The binder covers a patch of a Lentilactobacillus VOC domain-containing protein where two helices lie beside loops and short stretches of strand, exposing both charged and hydrophobic side chains.

Target sequence: MNIREIEALNLPVSNLQASLRFYHEVFDLPILELADDVKAARLAKQLLIFSPQEVVNPIEFSVVAKDSVAALESHLANYGVDIKQPAHTVKVMGRDATAIVVADLDDNLITINTYAQKG

Starting minibinder, 70 residues: GIYKIDITKEEFKSLLDLLFKKYENDIEQFDRPDKFINNLIEGVADPELRKELKKFYEEEKAEFLKKVNQ

This is the structural model for those sequences.
């Protein structure tokens, strides 16, 4: 078996258009239309594929941000994002990250990790 | 290709139901969804729809806040 990398994540949502707006505006992700009227957000080389559901069982995932923590905090506040855990230090595979945990409209949890740049 | 995001009034009503239910027991945090909803309305391209959604939201918000003010 020769598995390489995660290609896409299926993201359950109850209100497709509102969630497309959330991910486009909050995470600054371009929205794509794929085959069979499927919508996705491009996240670097990966896709967040939106899966419309009447009842959402939320998922959790983590992303890396290159922005400063202060810039992230300001942006999240400006867009009225549901912050579940404010900025705090965590270890990720032995490396220190500053994490902010946010929720989307359906309580899918996104941990936004930033790593200090050594200057 | 690139998809242009839009929202119908019916989809907007469903969004309000979702967020009001999420915050009915967490009203001290309601300024967050309020800001998100207002930003979403201001991003609607059709000015007639934008005006209609703004009026509808103000009416629904007033009813929601009345219910939670007990």
């Amino acid at each position: 078996m020769n598995i390489r990398e995660i290609e896409a994540l299926n993201l359950p949502v109850s209100n497709l258009q509102a969630s497309l707006r959330f991910y486009h505006e909050v995470f600054d992700l371009p929205i794509l239309e794929l085959a069979d009227d499927v919508k996705a957000a491009r996240l670097a080389k990966q896709l967040l594929i939106f899966s419309p559901q009447e009842v959402v069982n939320p998922i959790e995932f983590s992303v890396v941000a290159k922005d400063s923590v202060a810039a992230l905090e300001s942006h999240l506040a400006n867009y009225g994002v549901d912050i579940k855990q404010p900025a705090h230090t965590v270890k990720v595979m032995g490396r220190d990250a500053t994490a902010i945990v946010v929720a989307d409209l359906d309580d899918n949890l996104i941990t936004i990790n930033t790593y200090a740049q050594k200057g | 290709g690139i998809y242009k995001i839009d929202i119908t009034k019916e989809e907007f009503k469903s969004l309000l139901d979702l967020l009001f239910k999420k915050y009915e027991n967490d009203i001290e945090q309601f300024d967050r969804p309020d800001k998100f909803i207002n930003n979403l309305i201001e991003g609607v391209a059709d000015p007639e729809l934008r005006k209609e959604l703004k009026k509808f939201y103000e009416e629904e918000k007033a009813e929601f806040l009345k219910k939670v003010n007990q």

All structures and binding outcomes here are computed predictions, and none comes from an experiment. Mutations are always in the binder. Each round starts from, and is compared with, the best design so far, and only improvements are carried forward.

Q: In round 1, binder Asp6 makes a backbone hydrogen bond to target Gln17, Leu15 rests on target Ala18, and Tyr23 grazes target Asp82. Is binding gained or reduced with D6Q, L15F and Y23K?

A: Greatly reduced, the prediction says, and no reliable complex emerges. Phenylalanine may crowd target Ala18, though its effect cannot be separated from the others.

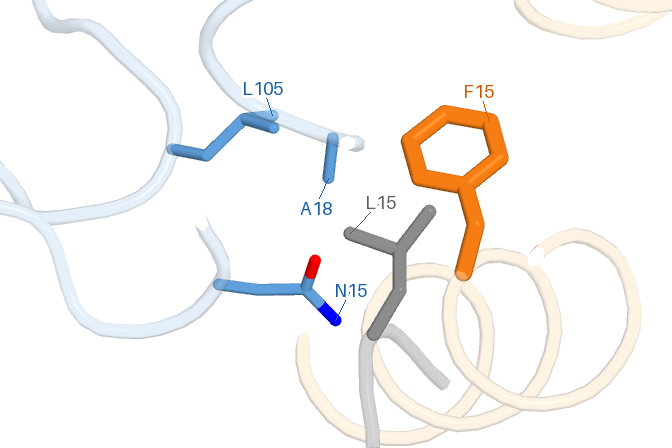
L15F near target Asn15, Ala18 and Leu105, with the old side chain gray, the new one orange and target residues blue. Here and below, any dashes link polar atoms that lie close in one sampled model; the description keeps to bonds found in a majority of the models.

Q: Binder Gly1 pairs backbones with target Glu33, Ile2 and Ile7 brush the target, and Leu18 sits against target Leu105. Do G1P, I2T, I7V and L18G raise, lower or preserve binding?

A: They lower predicted binding sharply, leaving the binder's placement uncertain. Glycine probably forfeits the hydrophobic contact with target Leu105.

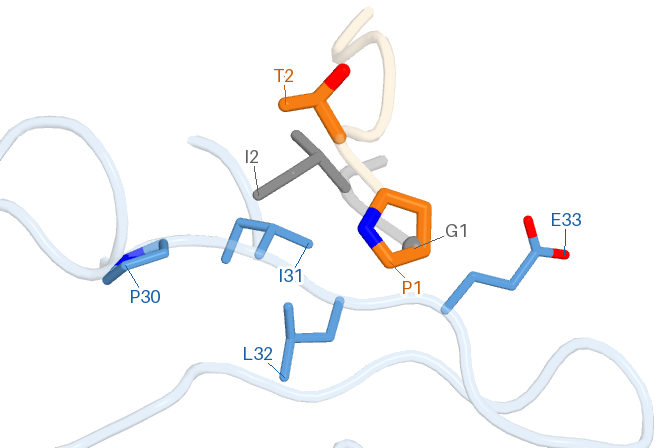
G1P and I2T beside target Pro30, Ile31, Leu32 and Glu33.

Q: Binder Leu18 meets target Leu105, Arg32 forms a salt bridge with target Asp82, and Asn39 hydrogen-bonds to the backbone of target Asn78. Does binding survive L18V, R32F and N39D intact?

A: No, it is predicted to weaken severely, with no convincing fit. Valine may fall short, and aspartate cannot donate asparagine's hydrogen bond.

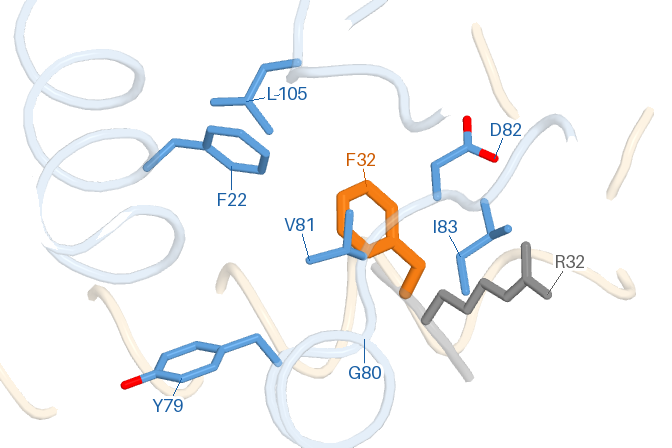
R32F near target Gly80, Asp82 and Ile83.

Q: Binder Arg32 contacts target Gly80, Asp82 and Ile83, Ile2 skims target Ile31, and Lys4 and Glu63 have no steady partner. Do I2T, K4L, R32L and E63K reduce affinity?

A: No, they raise predicted affinity, and all are kept. Binder Leu4 nestles among target Leu20, Arg21, His24 and Ile31, and Thr2 hydrogen-bonds to the backbone of target Ile31. Binder Leu32 retains the contact with target Gly80. The new packing may outweigh the lost salt bridge and the hydrogen bonds that binder Tyr3 gives up.

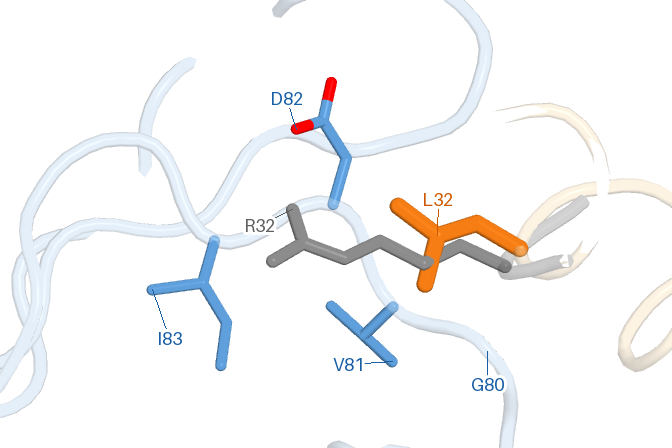
R32L beside target Gly80, Val81, Asp82 and Ile83.

Q: Binder Ile7 now lies on target Gln17, and Phe36 on target Phe22 and Leu105. Would the I7M and F36Y variant bind more weakly than the best design so far, or more strongly?

A: More strongly, by prediction, so both stay. Binder Met7 leans on target Arg21, and Tyr36 on target Phe22 and Tyr79. Tyrosine may suit this aromatic patch by keeping the ring while adding a polar tip, but either mutation could be responsible.

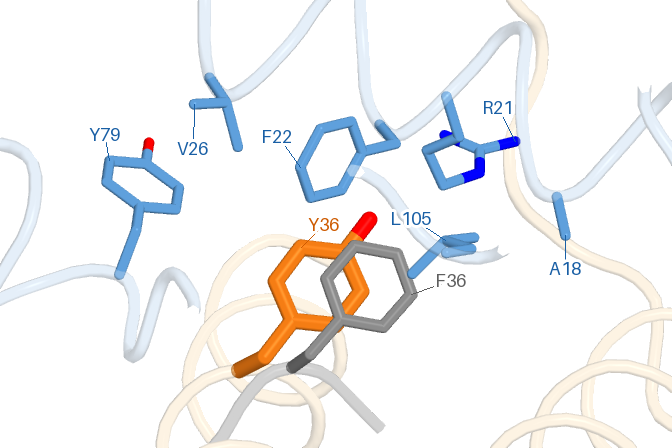
F36Y among target Phe22, Tyr79 and Leu105.

Q: Binder Met7 and Leu18 cover target Arg21 and Leu105, while binder Thr2 and Tyr23 graze target Ile31 and Asp82. What happens to binding with T2I, M7I, L18K and Y23F?

A: Modelled binding gets much weaker. The binder shifts, and its Lys18 forms a salt bridge with target Asp106, but its residues 4, 5 and 7 lose their hold on target Arg21. The new charge pair apparently cannot repay the lost packing.

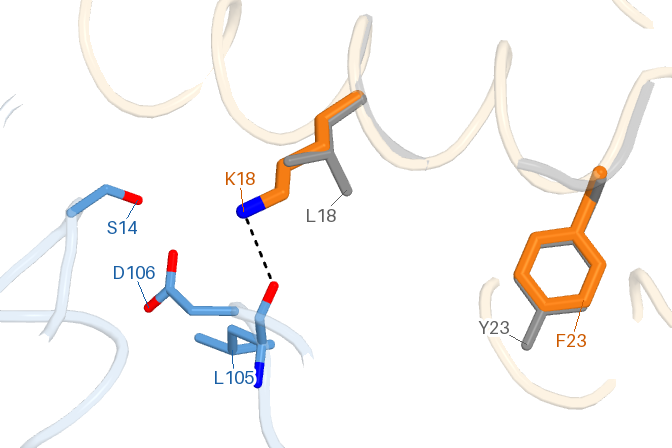
L18K and Y23F with target Ser14, Leu105 and Asp106.

Q: Binder Asp6 brushes target Arg21, Ser14 hydrogen-bonds to target Asn15, and Asn39 to the backbone of target Asn78. Is binding gained or reduced with D6N, S14N and N39K?

A: Predicted binding is reduced. Binder Lys39 lies along target Asn78 and Tyr79, but the binder moves, its Asn14 loses contact, and its Leu4 leaves target Arg21 and His24. Those losses may explain the decline.

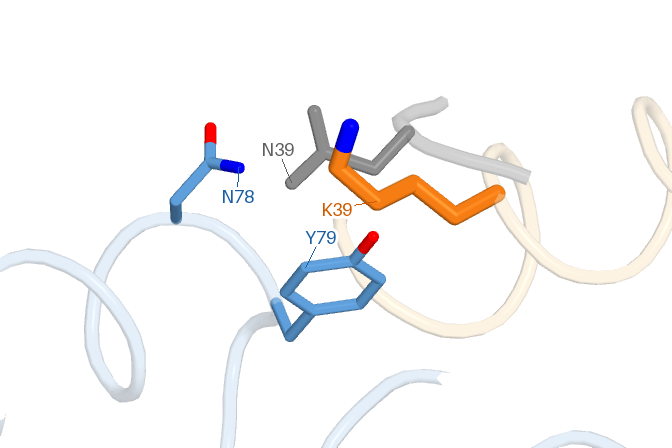
N39K beside target Asn78 and Tyr79.

Q: Binder Leu4 touches target Arg21, His24 and Ile31, Lys35 touches target Asn78 and Gly80, and Leu40 touches target Arg21 and Glu25. Do L4I, K35L and L40E raise, lower or preserve binding?

A: They lower it greatly in the prediction, and no dependable arrangement appears. Binder Glu40 would sit near target Glu25, so repulsion is a plausible cause.

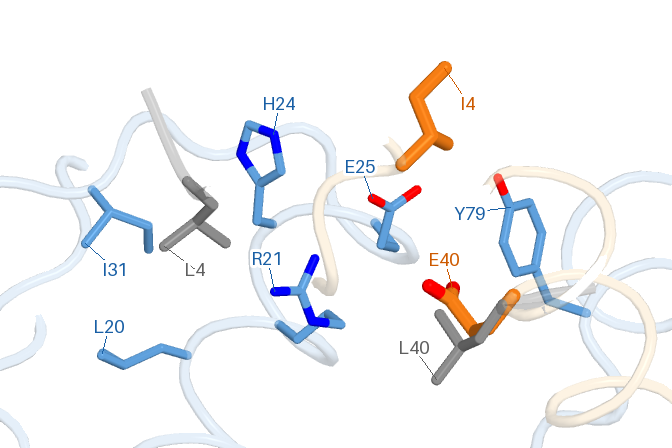
L4I and L40E with target Arg21, His24, Glu25 and Ile31.

Q: The backbone of binder Ile5 hydrogen-bonds to target Arg21, Ser14 bonds to target Asn15, and Gly43 makes no lasting contact. Does binding survive I5D, S14D and G43K intact?

A: Yes, and it is predicted to improve, so all are adopted. Binder Asp5 and Asp14 preserve those hydrogen bonds. Binder Lys43 adds a salt bridge to target Glu25 and a hydrogen bond to target Tyr79, while Lys22 regains a bridge to target Asp82. Better charge pairing probably contributes, though no mutation is tested alone.

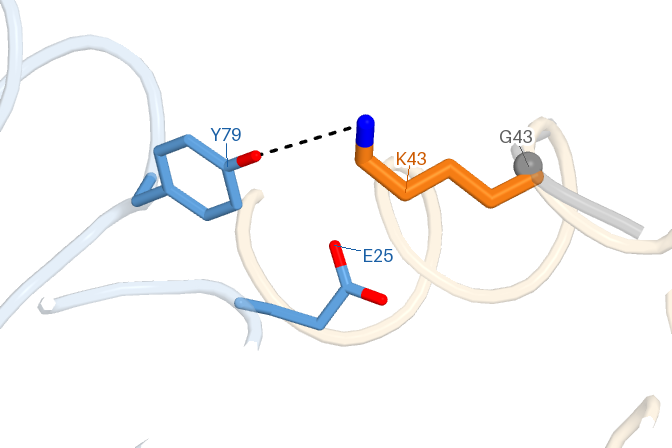
G43K with target Glu25 and Tyr79.

Q: Binder Thr2 rests on target Pro30, Leu4 on target Arg21, His24 and Ile31, and Leu32 on target Gly80, while binder Ala45 has no steady contact. Do T2I, L4K, L32Y and A45K reduce affinity?

A: No, predicted affinity stays about as it is, and they are not kept. Binder Lys4 loses contact, while Tyr32 spreads over target Val81, Asp82 and Ile83, hydrogen-bonding to the last one's backbone. Gain and loss may cancel.

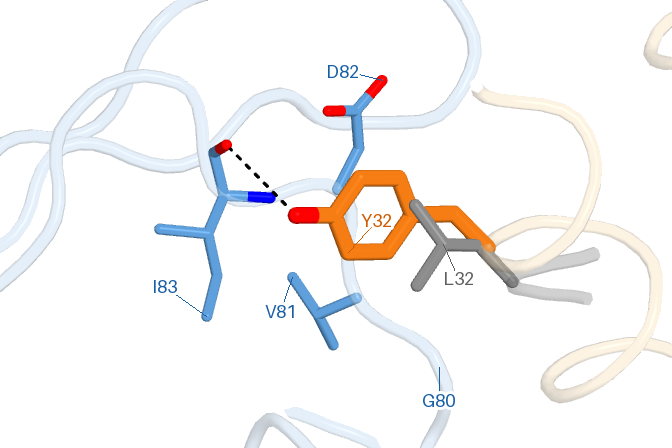
L32Y beside target Gly80, Val81, Asp82 and Ile83.

Q: Binder Leu18 presses on target Leu105, and Leu40 on target Arg21 and Glu25. Would the L18M and L40E variant bind more weakly or more strongly?

A: Far more weakly, according to the prediction, which finds no trustworthy placement. Repulsion from target Glu25 is again a suspect, and flexible methionine may also fit less well than leucine.

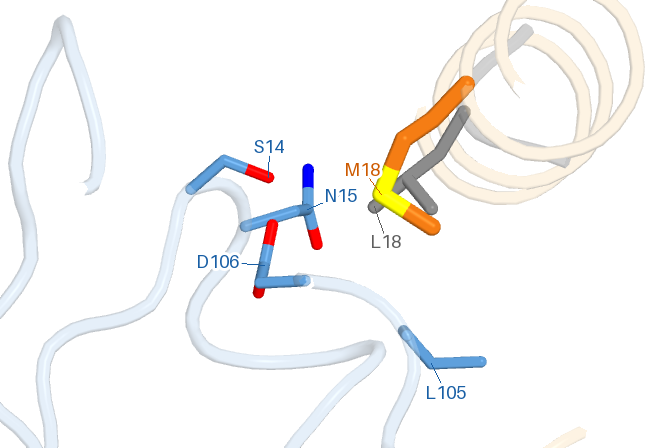
L18M near target Asn15, Leu105 and Asp106.

Q: Binder Met7 meets target Arg21, Tyr23 skims target Asp82, Lys35 lies on target Asn78 and Gly80, and Tyr36 on target Phe22 and Tyr79. What happens with M7K, Y23H, K35W and Y36K?

A: Computed binding gets much weaker, with no settled complex. Losing the ring at binder position 36 and placing lysine near target Arg21 could both hurt.

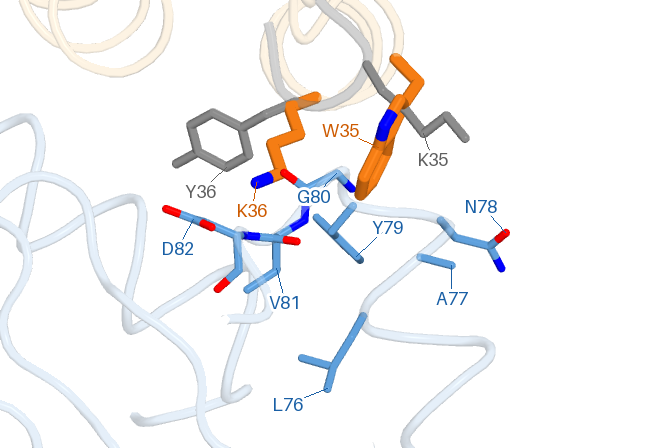
K35W and Y36K near target Asn78, Tyr79 and Gly80.

Q: Binder Leu15 lightly touches target Ala18 and Leu105, Leu18 covers that same leucine, and Asn39 rests on target Tyr79. Is binding gained or reduced with L15V, L18M and N39K?

A: Heavily reduced in the model, with no clear docking position. Binder Leu40 is untouched this time, which adds to the suspicion that packing around target Leu105 is sensitive to shape.

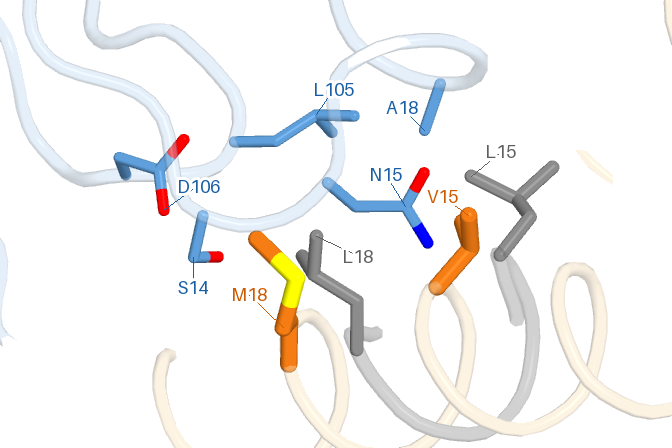
L18M and L15V with target Asn15, Ala18 and Leu105.

Q: Binder Gly1 and Leu19 only graze the target, Glu11 touches target Gln17 and pairs with target Arg21, and Tyr36 meets target Phe22 and Tyr79. Do G1Y, E11D, L19F and Y36A raise, lower or preserve binding?

A: They lower expected binding steeply, and the new contacts are uncertain. Alanine likely leaves the aromatic patch bare, while the shorter aspartate may miss target Arg21.

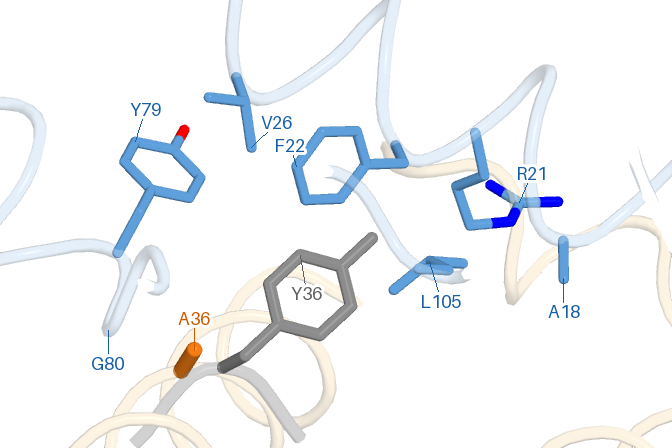
Y36A among target Phe22, Val26 and Tyr79.

Q: Binder Thr2 contacts target Pro30, Tyr36 contacts target Phe22 and Tyr79, and Lys43 bonds to target Glu25 and Tyr79. Does binding survive T2N, Y36K and K43N intact?

A: No, it weakens greatly in the prediction, and no credible fit remains. Removing both the ring and the salt bridge probably undoes the interface around target Tyr79.

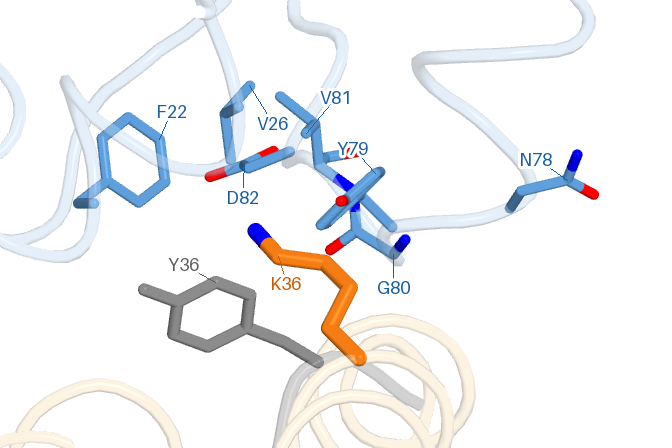
Y36K near target Phe22, Val26 and Tyr79.

Q: Binder Leu4 and Glu11 both engage target Arg21, Asp14 hydrogen-bonds to target Asn15, and Lys35 lies across target Asn78 and Gly80. Do L4M, E11K, D14N and K35R reduce affinity?

A: Yes, predicted affinity falls sharply, and the binder cannot be placed reliably. Reversing the charge at its position 11 may turn attraction to target Arg21 into repulsion.

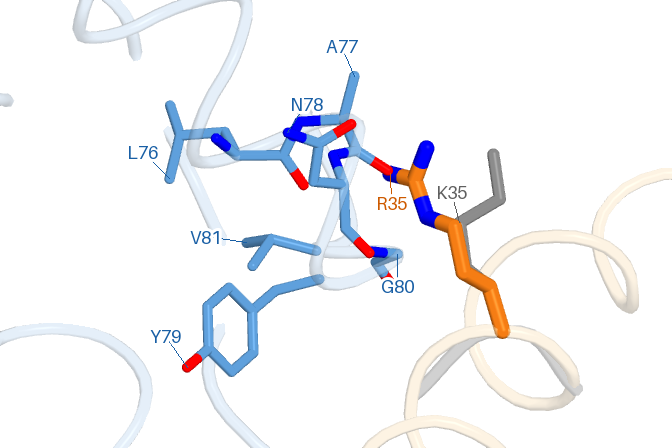
K35R beside target Asn78, Tyr79 and Gly80.

Q: Binder Met7 leans on target Arg21, Glu11 pairs with that arginine, and Leu15 brushes target Ala18 and Leu105. Would the M7W, E11L and L15M variant bind more weakly or more strongly?

A: More weakly, the model suggests. Binder Trp7, Leu11 and Met15 settle on target Arg21, Gln17 and Ala18 respectively, but this packing seems not to replace the lost salt bridge.

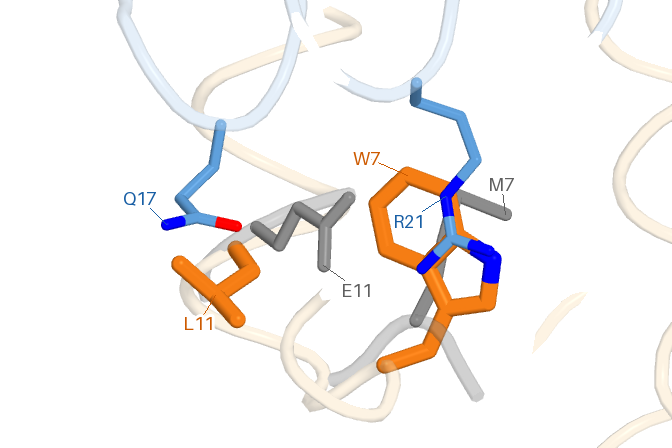
E11L and M7W with target Gln17 and Arg21.

Q: Binder Met7 and Glu11 contact target Arg21, while binder Tyr36 and Asn39 contact target Tyr79. What happens if we go with M7L, E11M, Y36V and N39K?

A: Predicted binding gets far weaker, without a well-defined complex. The likely cost is losing a charge pair and an aromatic ring together.

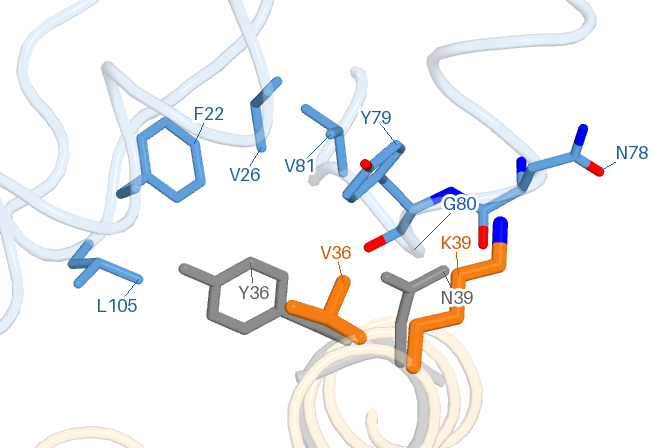
Y36V and N39K near target Phe22, Asn78 and Tyr79.

Q: Binder Met7 rests against target Arg21, while binder Asp31 and Leu49 have no regular partner on the target. Is binding gained or reduced with M7E, D31P and L49K?

A: Greatly reduced, by prediction. Binder Glu7 gains a salt bridge to target Arg21, but Asp5 loses its backbone bond there and Leu4 leaves target His24 and Ile31. The proline and lysine might also unsettle the binder's helices, which the contacts cannot show.

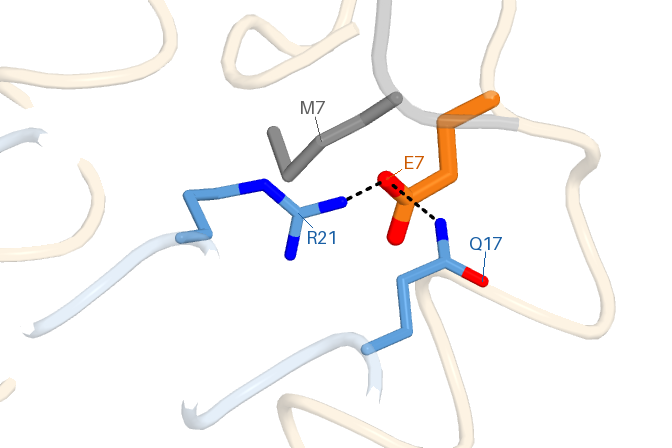
M7E beside target Gln17 and Arg21.

The best design overall comes from round 9 and is predicted to bind far better than the start. It carries I2T, K4L, I5D, I7M, S14D, R32L, F36Y, G43K and E63K.

Final sequence: GTYLDDMTKEEFKDLLDLLFKKYENDIEQFDLPDKYINNLIEKVADPELRKELKKFYEEEKAKFLKKVNQ

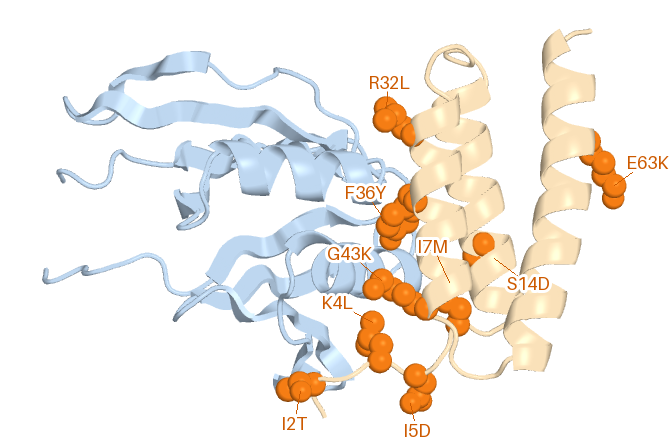
The whole final complex, with the target pale blue, the binder pale orange and side chains that differ from the start as orange spheres.

The predictions favor hydrophobic packing bordered by matched charges, although grouped mutations make each preference an inference. On the binder's first helix, they favor Leu18 against target Leu105, Glu11 paired with target Arg21, Asp14 bonded to target Asn15, and Lys22, which is never varied, facing target Asp82 and Asp107. On the second, they favor an aromatic ring at position 36 against target Phe22 and Tyr79, Asn39 beside that tyrosine, Lys35 over target Asn78 and Gly80, and both Leu40 and Lys43 against target Glu25.

In the binder's opening loop, Leu4 and Met7 supply nonpolar cover around target Arg21. Losing Leu4 appears tolerable in a variant that also has tyrosine at binder position 32. The predictions argue against replacing binder Leu18 or Glu11, removing the ring at 36, putting an acid at 40 or a charge at 39, and gaining a salt bridge at the expense of established packing.